# Mutating an antibody against a bacterial nucleotidyltransferase substrate binding protein

The target was a bacterial nucleotidyltransferase substrate binding protein, or possibly one domain of it. Its site was largely helical, mixing charged and aromatic side chains.

Target sequence: MNEMLNDKLANFSKALFRLKEGLLESGYALCLDGTLQRFEFTFETAWKAMKKFLLVEGFDCASPRDCLKKAFQSGYIKNEKIWLDMVKDRNLSSRIYDEKDAKAIYDRVKENYENEFEKLEVFLKEKIKTL

Starting antibody Fv: VH: EVQLVESGGGLVQPGRSLRLSCAASGFTFSSYIMHWARQVPGKGLEWVSGIVADGGLKEYADSVKGRFAMSRDNAKNSLYLEMNSLRTEDTALYYCAKDSDESDYFDDNDFDVWGQGTTVTVSS VL: DIQMTQSPSSLSASVGDRVTITCRASQSSYGDASWYQQKPGKAPKLLINSDGILQSGVPPWFSGSGSGTDFTLTISSLQPEDFATYYCQQLFMRTITFGQGTKVEIK

Co-folded model of the target and the binder:
Amino acid sequence: MNEMLNDKLANFSKALFRLKEGLLESGYALCLDGTLQRFEFTFETAWKAMKKFLLVEGFDCASPRDCLKKAFQSGYIKNEKIWLDMVKDRNLSSRIYDEKDAKAIYDRVKENYENEFEKLEVFLKEKIKTL
Amino acid sequence: EVQLVESGGGLVQPGRSLRLSCAASGFTFSSYIMHWARQVPGKGLEWVSGIVADGGLKEYADSVKGRFAMSRDNAKNSLYLEMNSLRTEDTALYYCAKDSDESDYFDDNDFDVWGQGTTVTVSS
Amino acid sequence: DIQMTQSPSSLSASVGDRVTITCRASQSSYGDASWYQQKPGKAPKLLINSDGILQSGVPPWFSGSGSGTDFTLTISSLQPEDFATYYCQQLFMRTITFGQGTKVEIK
């Protein structure tokens, strides 16, 4: 049970590390698709981690939006709006759009979403000690 | 009772096309992600493709990408697979499957209802 | 696409035996494995979902465990109706991969 939570947290932490790496490397700034794929993976590992943590606490959720609502109500995240924006952007990034749309998502990841992921990682690292 | 009934299978020559259909009943078809899977006789299962509830996102296995096109008609509770440039290795029993997920993204991998399948044979 | 490797590919067992089937993914994914049972001439049946939850009508002697790249289906006391082929399955990004299957036969 704690092994399952540790695994989900480790997957999220690894994905977040890769995303941060992509956002900071000047040599990869021109590869928007690769950075957006890392964003998608980071978001997927994040919400699946929250889903598993919530399940251990007795809350069942089936979709990202439902899990984000319960995560907000349970204090896992403080800004539900930004996380719901992530859902929209994850869905947009999986559909092939032009470079302008990709750059807009990239900017939101860099300016807003990365910081939210870091806050969640800190919270989960502390939360797992009490579960 | 939730049911999925596949149709449209048959014998075709390599390089030709075939269209499969899946009729859904007993659930709100327009709310669920749907999939095609296949199984060569005596062999294992292979996922073929998936489509989100509104049809806005589709994904394909590498083995069929560029040749197969999945679609849905939510008004008719029907799922379709258009198979082009068929090869002998596409010979299989084709299943329609319902995902448990009501998302507009591929968020889980739980196929909770399956049809009985329709056979496609690609042979010269 | 990720690869899912099941072990063993087949096994023989007696009624009452404990049976363990393993599934290994080529990459760690954000989803857990789900497990399916298939009897000859029948469509696959979902046994255990990706959250490790037994599905309605599935006997309590089935269980799923594992994390990361390694997943296990356990049949704690094999019954006559459990002789079948078992498949693991996982989602990675937006694509799905089944294991190659494990056939459980009567000894």
């Amino acid at each position: 049970m704690n092994e399952m939570l540790n695994d989900k947290l480790a997957n999220f932490s690894k994905a977040l590390f890769r995303l941060k790496e992509g956002l900071l490397e000047s040599g990869y700034a021109l590869c928007l698709d690769g950075t957006l794929q890392r964003f998608e993976f980071t978001f997927e590992t994040a919400w699946k981690a929250m889903k598993k943590f919530l399940l251990v606490e007795g809350f069942d959720c089936a979709s990202p939006r439902d899990c984000l609502k319960k995560a907000f109500q349970s204090g896992y995240i403080k800004n539900e709006k930004i996380w719901l924006d992530m859902v929209k952007d994850r869905n947009l990034s999986s559909r092939i759009y032009d470079e302008k749309d990709a750059k807009a998502i990239y900017d939101r990841v860099k300016e807003n979403y990365e910081n939210e992921f870091e806050k969640l990682e800190v919270f989960l690292k502390e939360k797992i000690k009490t579960l | 009772e939730v049911q999925l009934v596949e149709s449209g299978g048959g014998l075709v020559q390599p390089g030709r096309s075939l269209r499969l259909s899946c009729a859904a009943s007993g659930f709100t078809f327009s709310s669920y992600i749907m999939h095609w899977a296949r199984q060569v006789p005596g062999k294992g299962l292979e996922w073929v493709s998936g489509i989100v509830a509104d049809g806005g996102l589709k994904e394909y296995a590498d083995s069929v990408k560029g040749r197969f096109a999945m679609s849905r008609d939510n008004a008719k509770n029907s799922l379709y697979l258009e198979m082009n440039s068929l090869r002998t290795e596409d010979t299989a029993l084709y299943y329609c499957a319902k995902d448990s997920d009501e998302s507009d993204y591929f968020d889980d991998n739980d196929f909770d209802v399956w049809g009985q399948g329709t056979t496609v044979t690609v042979s010269s | 696409d990720i690869q899912m490797t099941q072990s063993p590919s087949s096994l023989s067992a007696s009624v009452g035996d404990r049976v363990t089937i393993t599934c290994r993914a080529s990459q760690s994914s954000y989803g857990d494995a789900s497990w399916y049972q298939q009897k000859p001439g029948k469509a696959p049946k979902l046994l255990i979902n990706s959250d490790g939850i037994l599905q309605s009508g599935v006997p309590p002697w089935f269980s799923g465990s594992g994390s990361g790249t390694d997943f296990t289906l356990t049949i704690s006391s094999l019954q006559p109706e459990d002789f079948a082929t078992y498949y693991c399955q996982q989602l990675f990004m937006r694509t799905i991969t089944f294991g190659q299957g494990t056939k459980v036969e009567i000894k």

Nothing was measured in the laboratory: all structures and effects on binding were computed predictions. Antibody residues are marked HC (heavy chain) or LC (light chain), and unmarked residues belong to the target. Numbering is sequential along each chain. Each candidate was made from the reference, the best design so far.

## Candidate 1: LC S28K, F92Y and R94M

LC S28 hydrogen-bonded to N11, LC F92 lay against F41, and LC R94 formed a salt bridge with E40 and touched S94. Computationally, this candidate bound far less favorably than the starting design. It could not be placed reliably on the target, so contacts could not explain the loss.

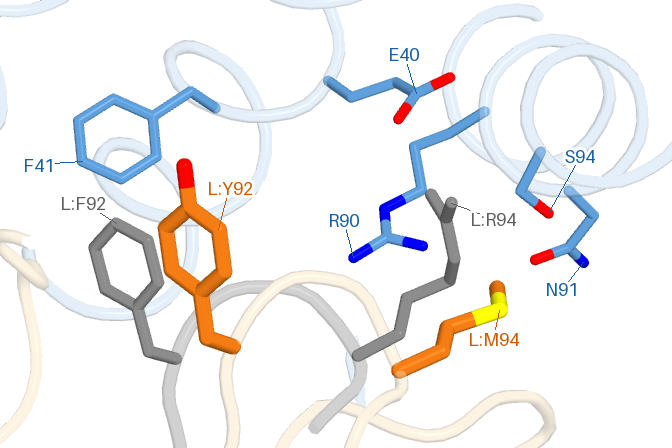
LC R94M and F92Y near target E40, F41 and S94, with old side chains gray, new ones orange and target residues blue. Throughout, dashed lines are the polar contacts of just the one model drawn; the description keeps to bonds found in a majority of the models.

## Candidate 2: HC Y105D and D107N, LC R94H

HC Y105 hydrogen-bonded to E40, while HC D107 paired with R90 and LC R94 with E40. With these mutations, predicted engagement was severely impaired. No dependable structure emerged; removing several central interactions at once may have been too costly.

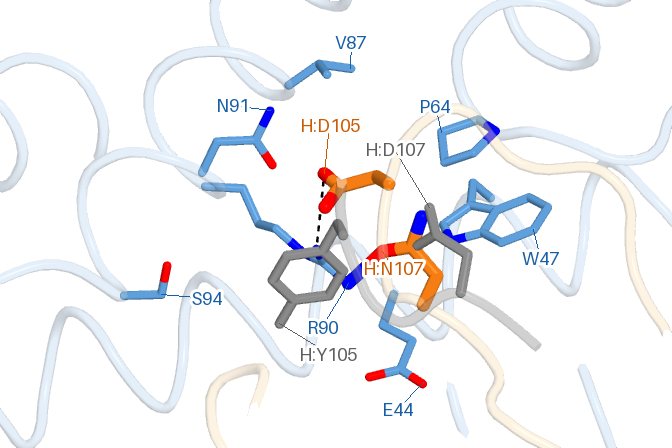
HC D107N and Y105D near target E44, W47 and R90.

## Candidate 3: HC D104E and D107A

HC D104 contacted R65 and N91; HC D107 paired with R90 but lay near the like-charged E44. The modelled interaction became neither stronger nor weaker, and the reference stood. HC E104 kept both contacts, and HC A107 kept a backbone hydrogen bond to K48. Relief of repulsion may have offset the lost salt bridge.

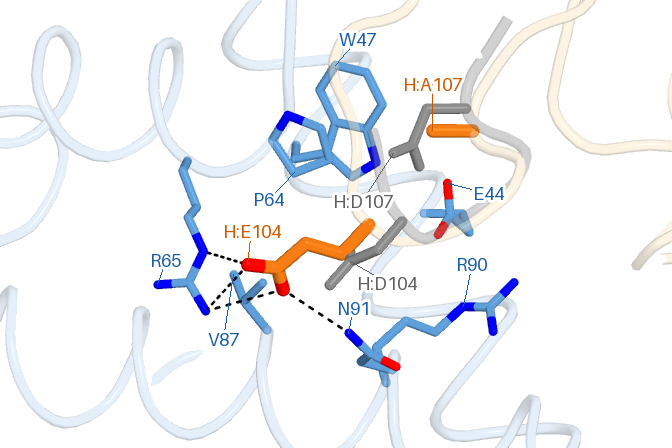
HC D107A and D104E near target E44, R65 and R90.

## Candidate 4: HC D108N, LC A33V and I96V

None of the original residues held a steady target contact. The mutations made no appreciable difference to predicted complex formation and were dropped. Only HC N108 reached the target, brushing W47, K51 and A62, probably too lightly to matter.

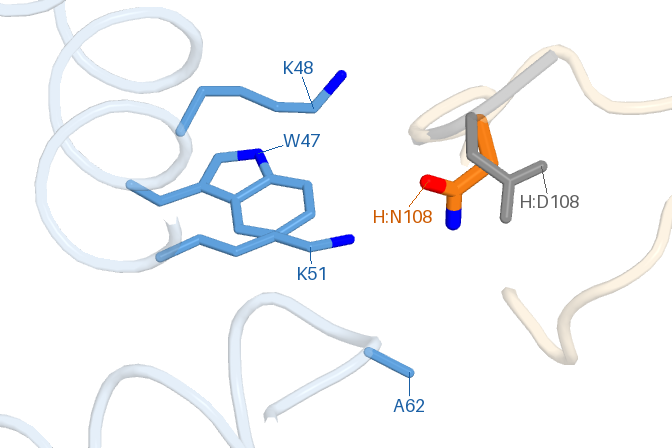
HC D108N near target W47, K51 and A62.

## Candidate 5: HC D110N

HC D110, in CDR-H3, had no lasting contact with the target. Replacing it helped predicted binding, and this candidate became the reference. Asparagine made no steady contact either, leaving the gain unexplained, although removing a charge might have settled this acidic loop.

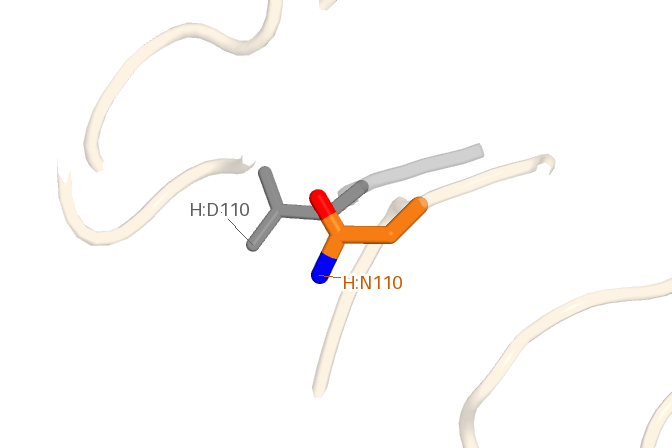
HC D110N, with no target residue near enough to draw.

## Candidate 6: HC G56P, Y105N and D107Y

HC G56 made a backbone hydrogen bond to R95, HC Y105 contacted E40, R90 and N91, and HC D107 paired with R90. In the computation, this candidate bound much less favorably than the reference. Its position was uncertain, and no single mutation could be blamed.

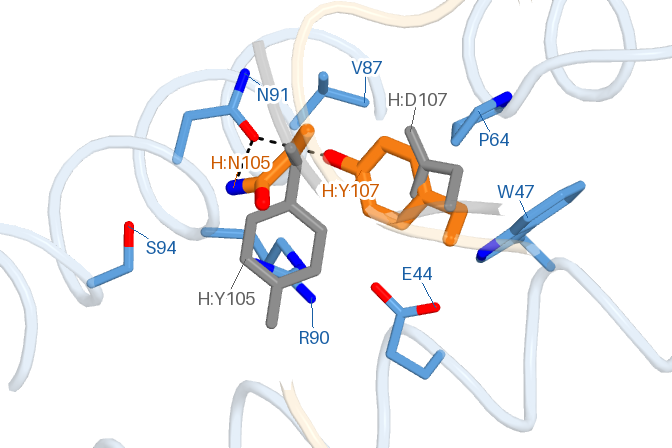
HC D107Y and Y105N near target W47, R90 and N91.

## Candidate 7: HC D54L, LC F92P and R94Y

HC D54 grazed R95, LC F92 touched F41, and LC R94 paired with E40. Engagement was expected to be greatly impaired. No reliable complex was obtained; proline may have distorted CDR-L3, and tyrosine could not supply arginine's charge.

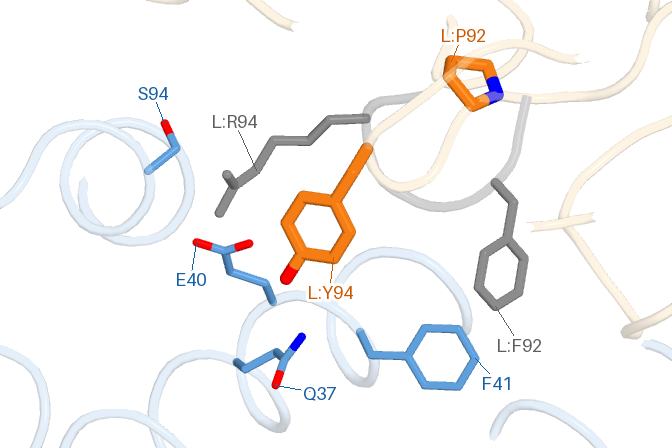
LC R94Y and F92P, overlaid on the earlier design's pose, near target E40 and F41.

## Candidate 8: HC D99A, LC G31D

HC D99 made no steady target contact, and LC G31 only brushed K8 and K48. Relative to the reference, the predicted interaction was weaker. LC D31 formed salt bridges with both lysines, but LC D32 lost K8, and HC D107 lost W47 and P64. Those losses, or a structural cost of HC D99A, may have outweighed the new pairs.

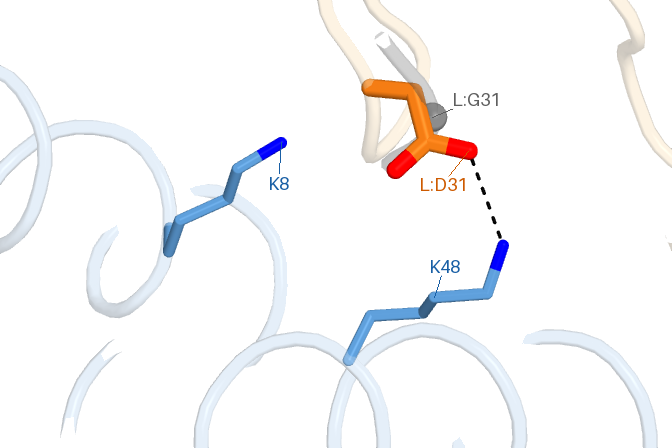
LC G31D near target K8 and K48.

## Candidate 9: LC M93N

LC M93 rested against F41. The computed consequence for complex formation was a loss. Asparagine scarcely reached F41, and HC G56 lost its bond to R95. A short polar side chain probably covered the aromatic ring less well than flexible, nonpolar methionine.

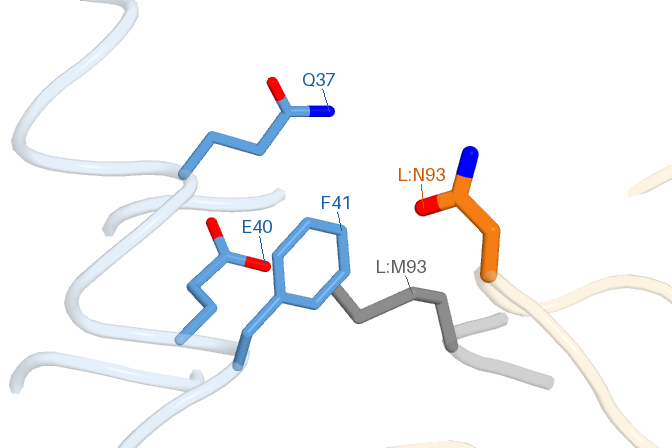
LC M93N near target Q37, E40 and F41.

## Candidate 10: HC D54S and G56D, LC R94W

HC D54 grazed R95, HC G56 bonded to it through the backbone, and LC R94 paired with E40. The mutations greatly hindered predicted binding. No trustworthy placement emerged, as with every replacement of LC R94, which implicated the arginine without isolating it.

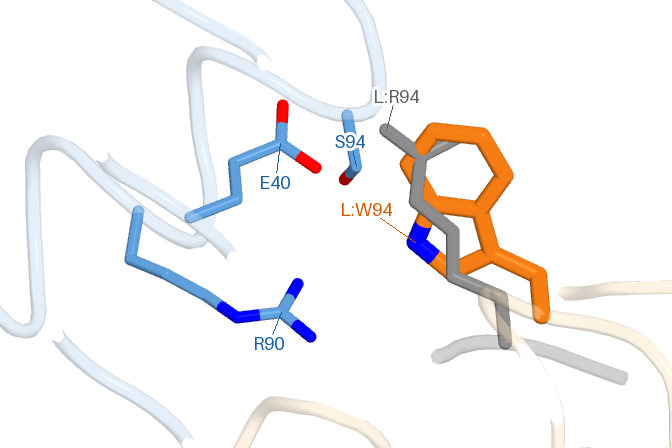
LC R94W near target E40, R90 and S94.

## Candidate 11: HC Y105R, LC G31S

HC Y105 hydrogen-bonded to E40 and lay against R90 and N91; LC G31 skimmed K8 and K48. Computed binding compared very unfavorably with the reference. HC R105 gained a salt bridge to E40 but sat beside positive R90, while LC S31 merely brushed K48. Repulsion and loss of the ring were the likelier causes.

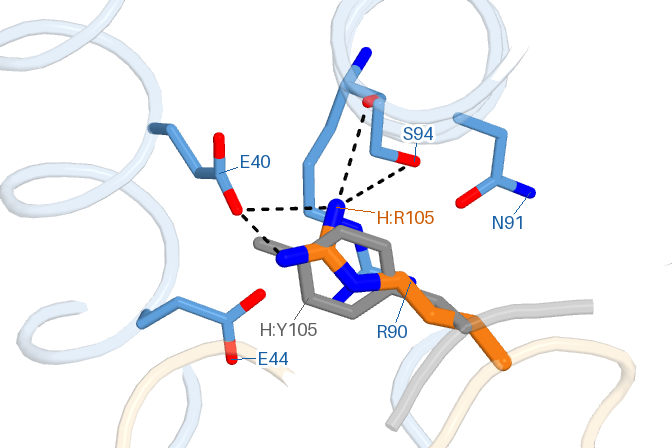
HC Y105R near target E40, R90 and N91.

## Candidate 12: HC A53P and K58T, LC G31D

Neither HC residue steadily touched the target, and LC G31 lay lightly against K8 and K48. Predicted engagement was enhanced, and all three mutations were carried forward. LC D31 paired with both lysines and LC M93 reached Q37, although LC D32 lost its salt bridges. Since LC G31D also appeared in the poorer candidate 8, the HC mutations may have contributed, perhaps by shaping CDR-H2.

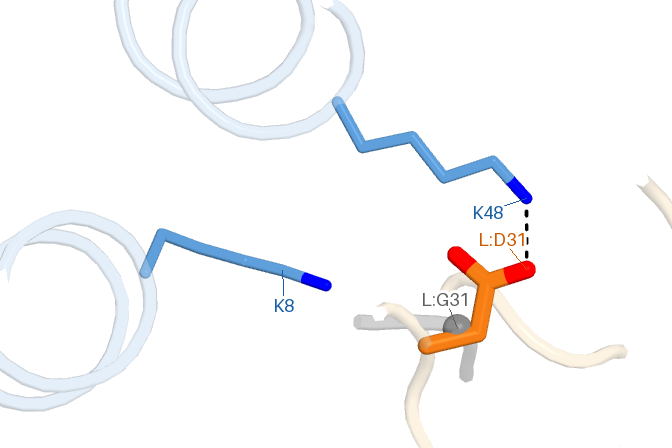
LC G31D beside target K8 and K48.

## Candidate 13: LC D31S and I96V

LC D31 bridged K8 and K48, whereas LC I96 had no steady target contact. The modelled interaction grew stronger, giving a new reference. LC S31 only grazed K48, but LC D32 regained K8 and HC D104 regained R65. The adjacent LC aspartates may have been competing for K8, though a contribution from LC I96V could not be excluded.

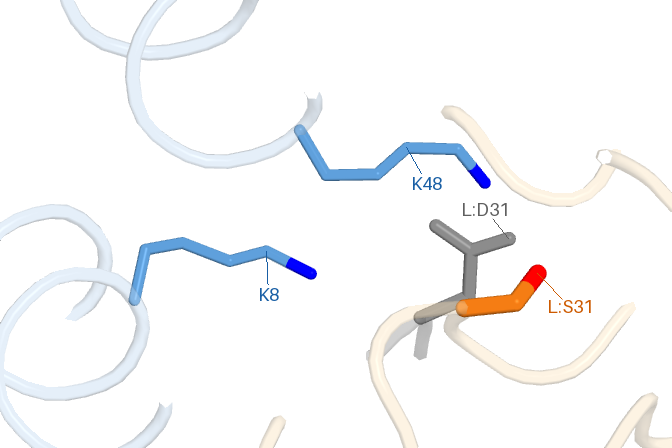
LC D31S near target K8 and K48.

## Candidate 14: LC Y30R

LC Y30 nestled against F41, E44, T45 and K48. For predicted complex formation, the mutation brought a large loss. Arginine paired with E44 but gave up F41 and approached positive K48. Here too, a salt bridge beside a like charge seemed a poor substitute for aromatic packing.

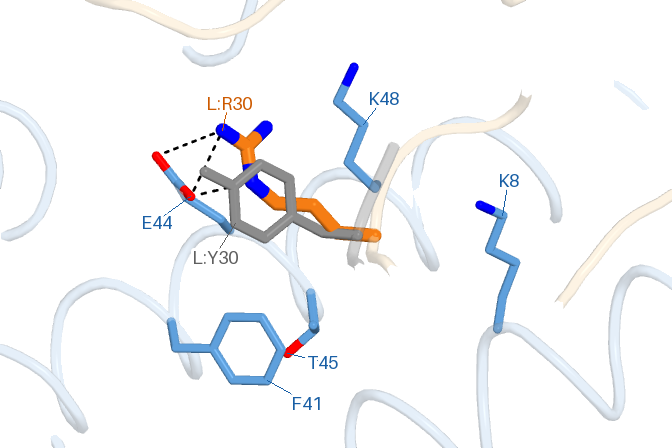
LC Y30R near target F41, E44 and K48.

## Candidate 15: HC L57A and D104L, LC F92Y

HC L57 touched S94 and R95, HC D104 paired with R65, and LC F92 met F41. Together the mutations helped predicted binding and entered the reference. HC A57 retained S94 and LC Y92 retained F41, while HC L104 only skimmed the target. New hydrogen bonds from HC S103 to R90 and LC S29 to N11 suggested better-seated loops, but no mutation could be credited alone.

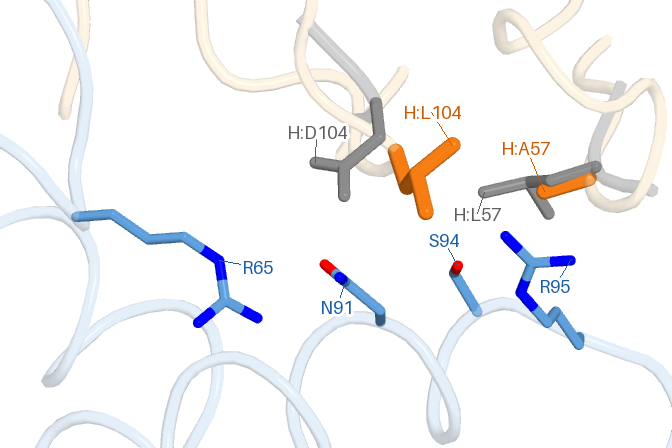
HC D104L and L57A near target R65, S94 and R95.

## Candidate 16: HC L104Y and D107R

HC L104 brushed N91, S94 and R95; HC D107 contacted W47, K48 and R90. Computationally, this candidate bound far less well than the reference. Its placement was unresolved, but an arginine near K48 and R90 could plausibly have been repelled.

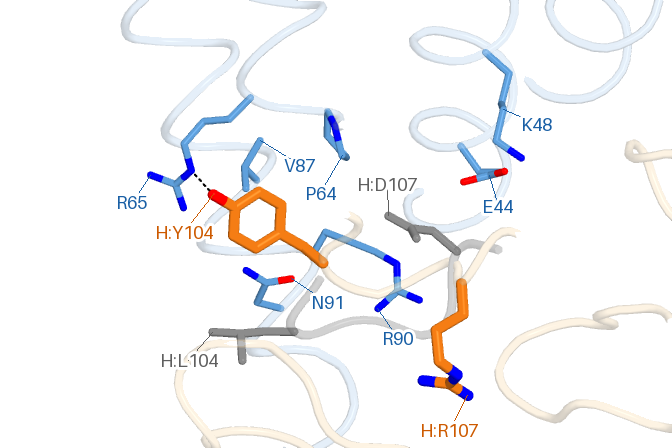
HC D107R and L104Y near target K48, R90 and N91.

## Candidate 17: HC D54W and A57N, LC Y30L

HC D54 now formed a salt bridge with R95, HC A57 touched S94, and LC Y30 lay against F41 and E44. Engagement was predicted to be sharply impaired. No credible arrangement emerged; losing either the charge pair or the tyrosine ring could have contributed.

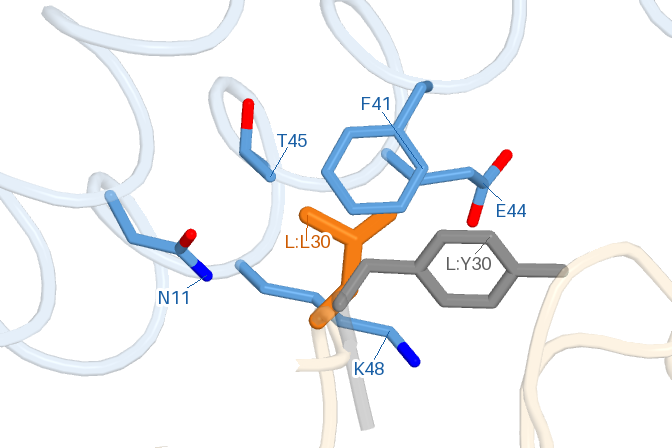
LC Y30L, overlaid on the earlier design's pose, near target F41 and E44.

## The resulting design

Candidate 15 was the best overall, with a confidently modelled interface and far better predicted binding than the start. It carried HC A53P, L57A, K58T, D104L and D110N, with LC G31S, F92Y and I96V.

Final sequence: VH: EVQLVESGGGLVQPGRSLRLSCAASGFTFSSYIMHWARQVPGKGLEWVSGIVPDGGATEYADSVKGRFAMSRDNAKNSLYLEMNSLRTEDTALYYCAKDSDESLYFDDNNFDVWGQGTTVTVSS VL: DIQMTQSPSSLSASVGDRVTITCRASQSSYSDASWYQQKPGKAPKLLINSDGILQSGVPPWFSGSGSGTDFTLTISSLQPEDFATYYCQQLYMRTVTFGQGTKVEIK

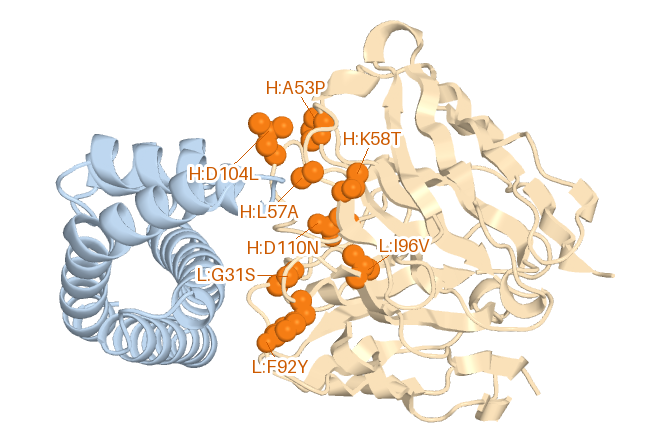
The final complex, with the target pale blue, the antibody pale orange and side chains differing from the start as orange spheres.

## What the target wants from a binder

The predictions favored aromatic and nonpolar cover around F41: tyrosine at LC 30, phenylalanine or tyrosine at LC 92, and methionine at LC 93. Around E40 they favored tyrosine at HC 105 and arginine at LC 94, although neither position was mutated alone.

Aspartates at HC 54, LC 32 and LC 51 met basic target residues in the final model. HC 107 accepted aspartate or alanine, whereas candidates with bulky residues there fared poorly. Away from direct contact, neutral asparagine was preferred to aspartate at HC 110.

The predictions argued against a short polar residue at LC 93, and against trading the tyrosines at LC 30 or HC 105 for arginine. Acidic and basic residues lie close together on this target, so a new salt bridge should be weighed against nearby like charges and the packing it displaces.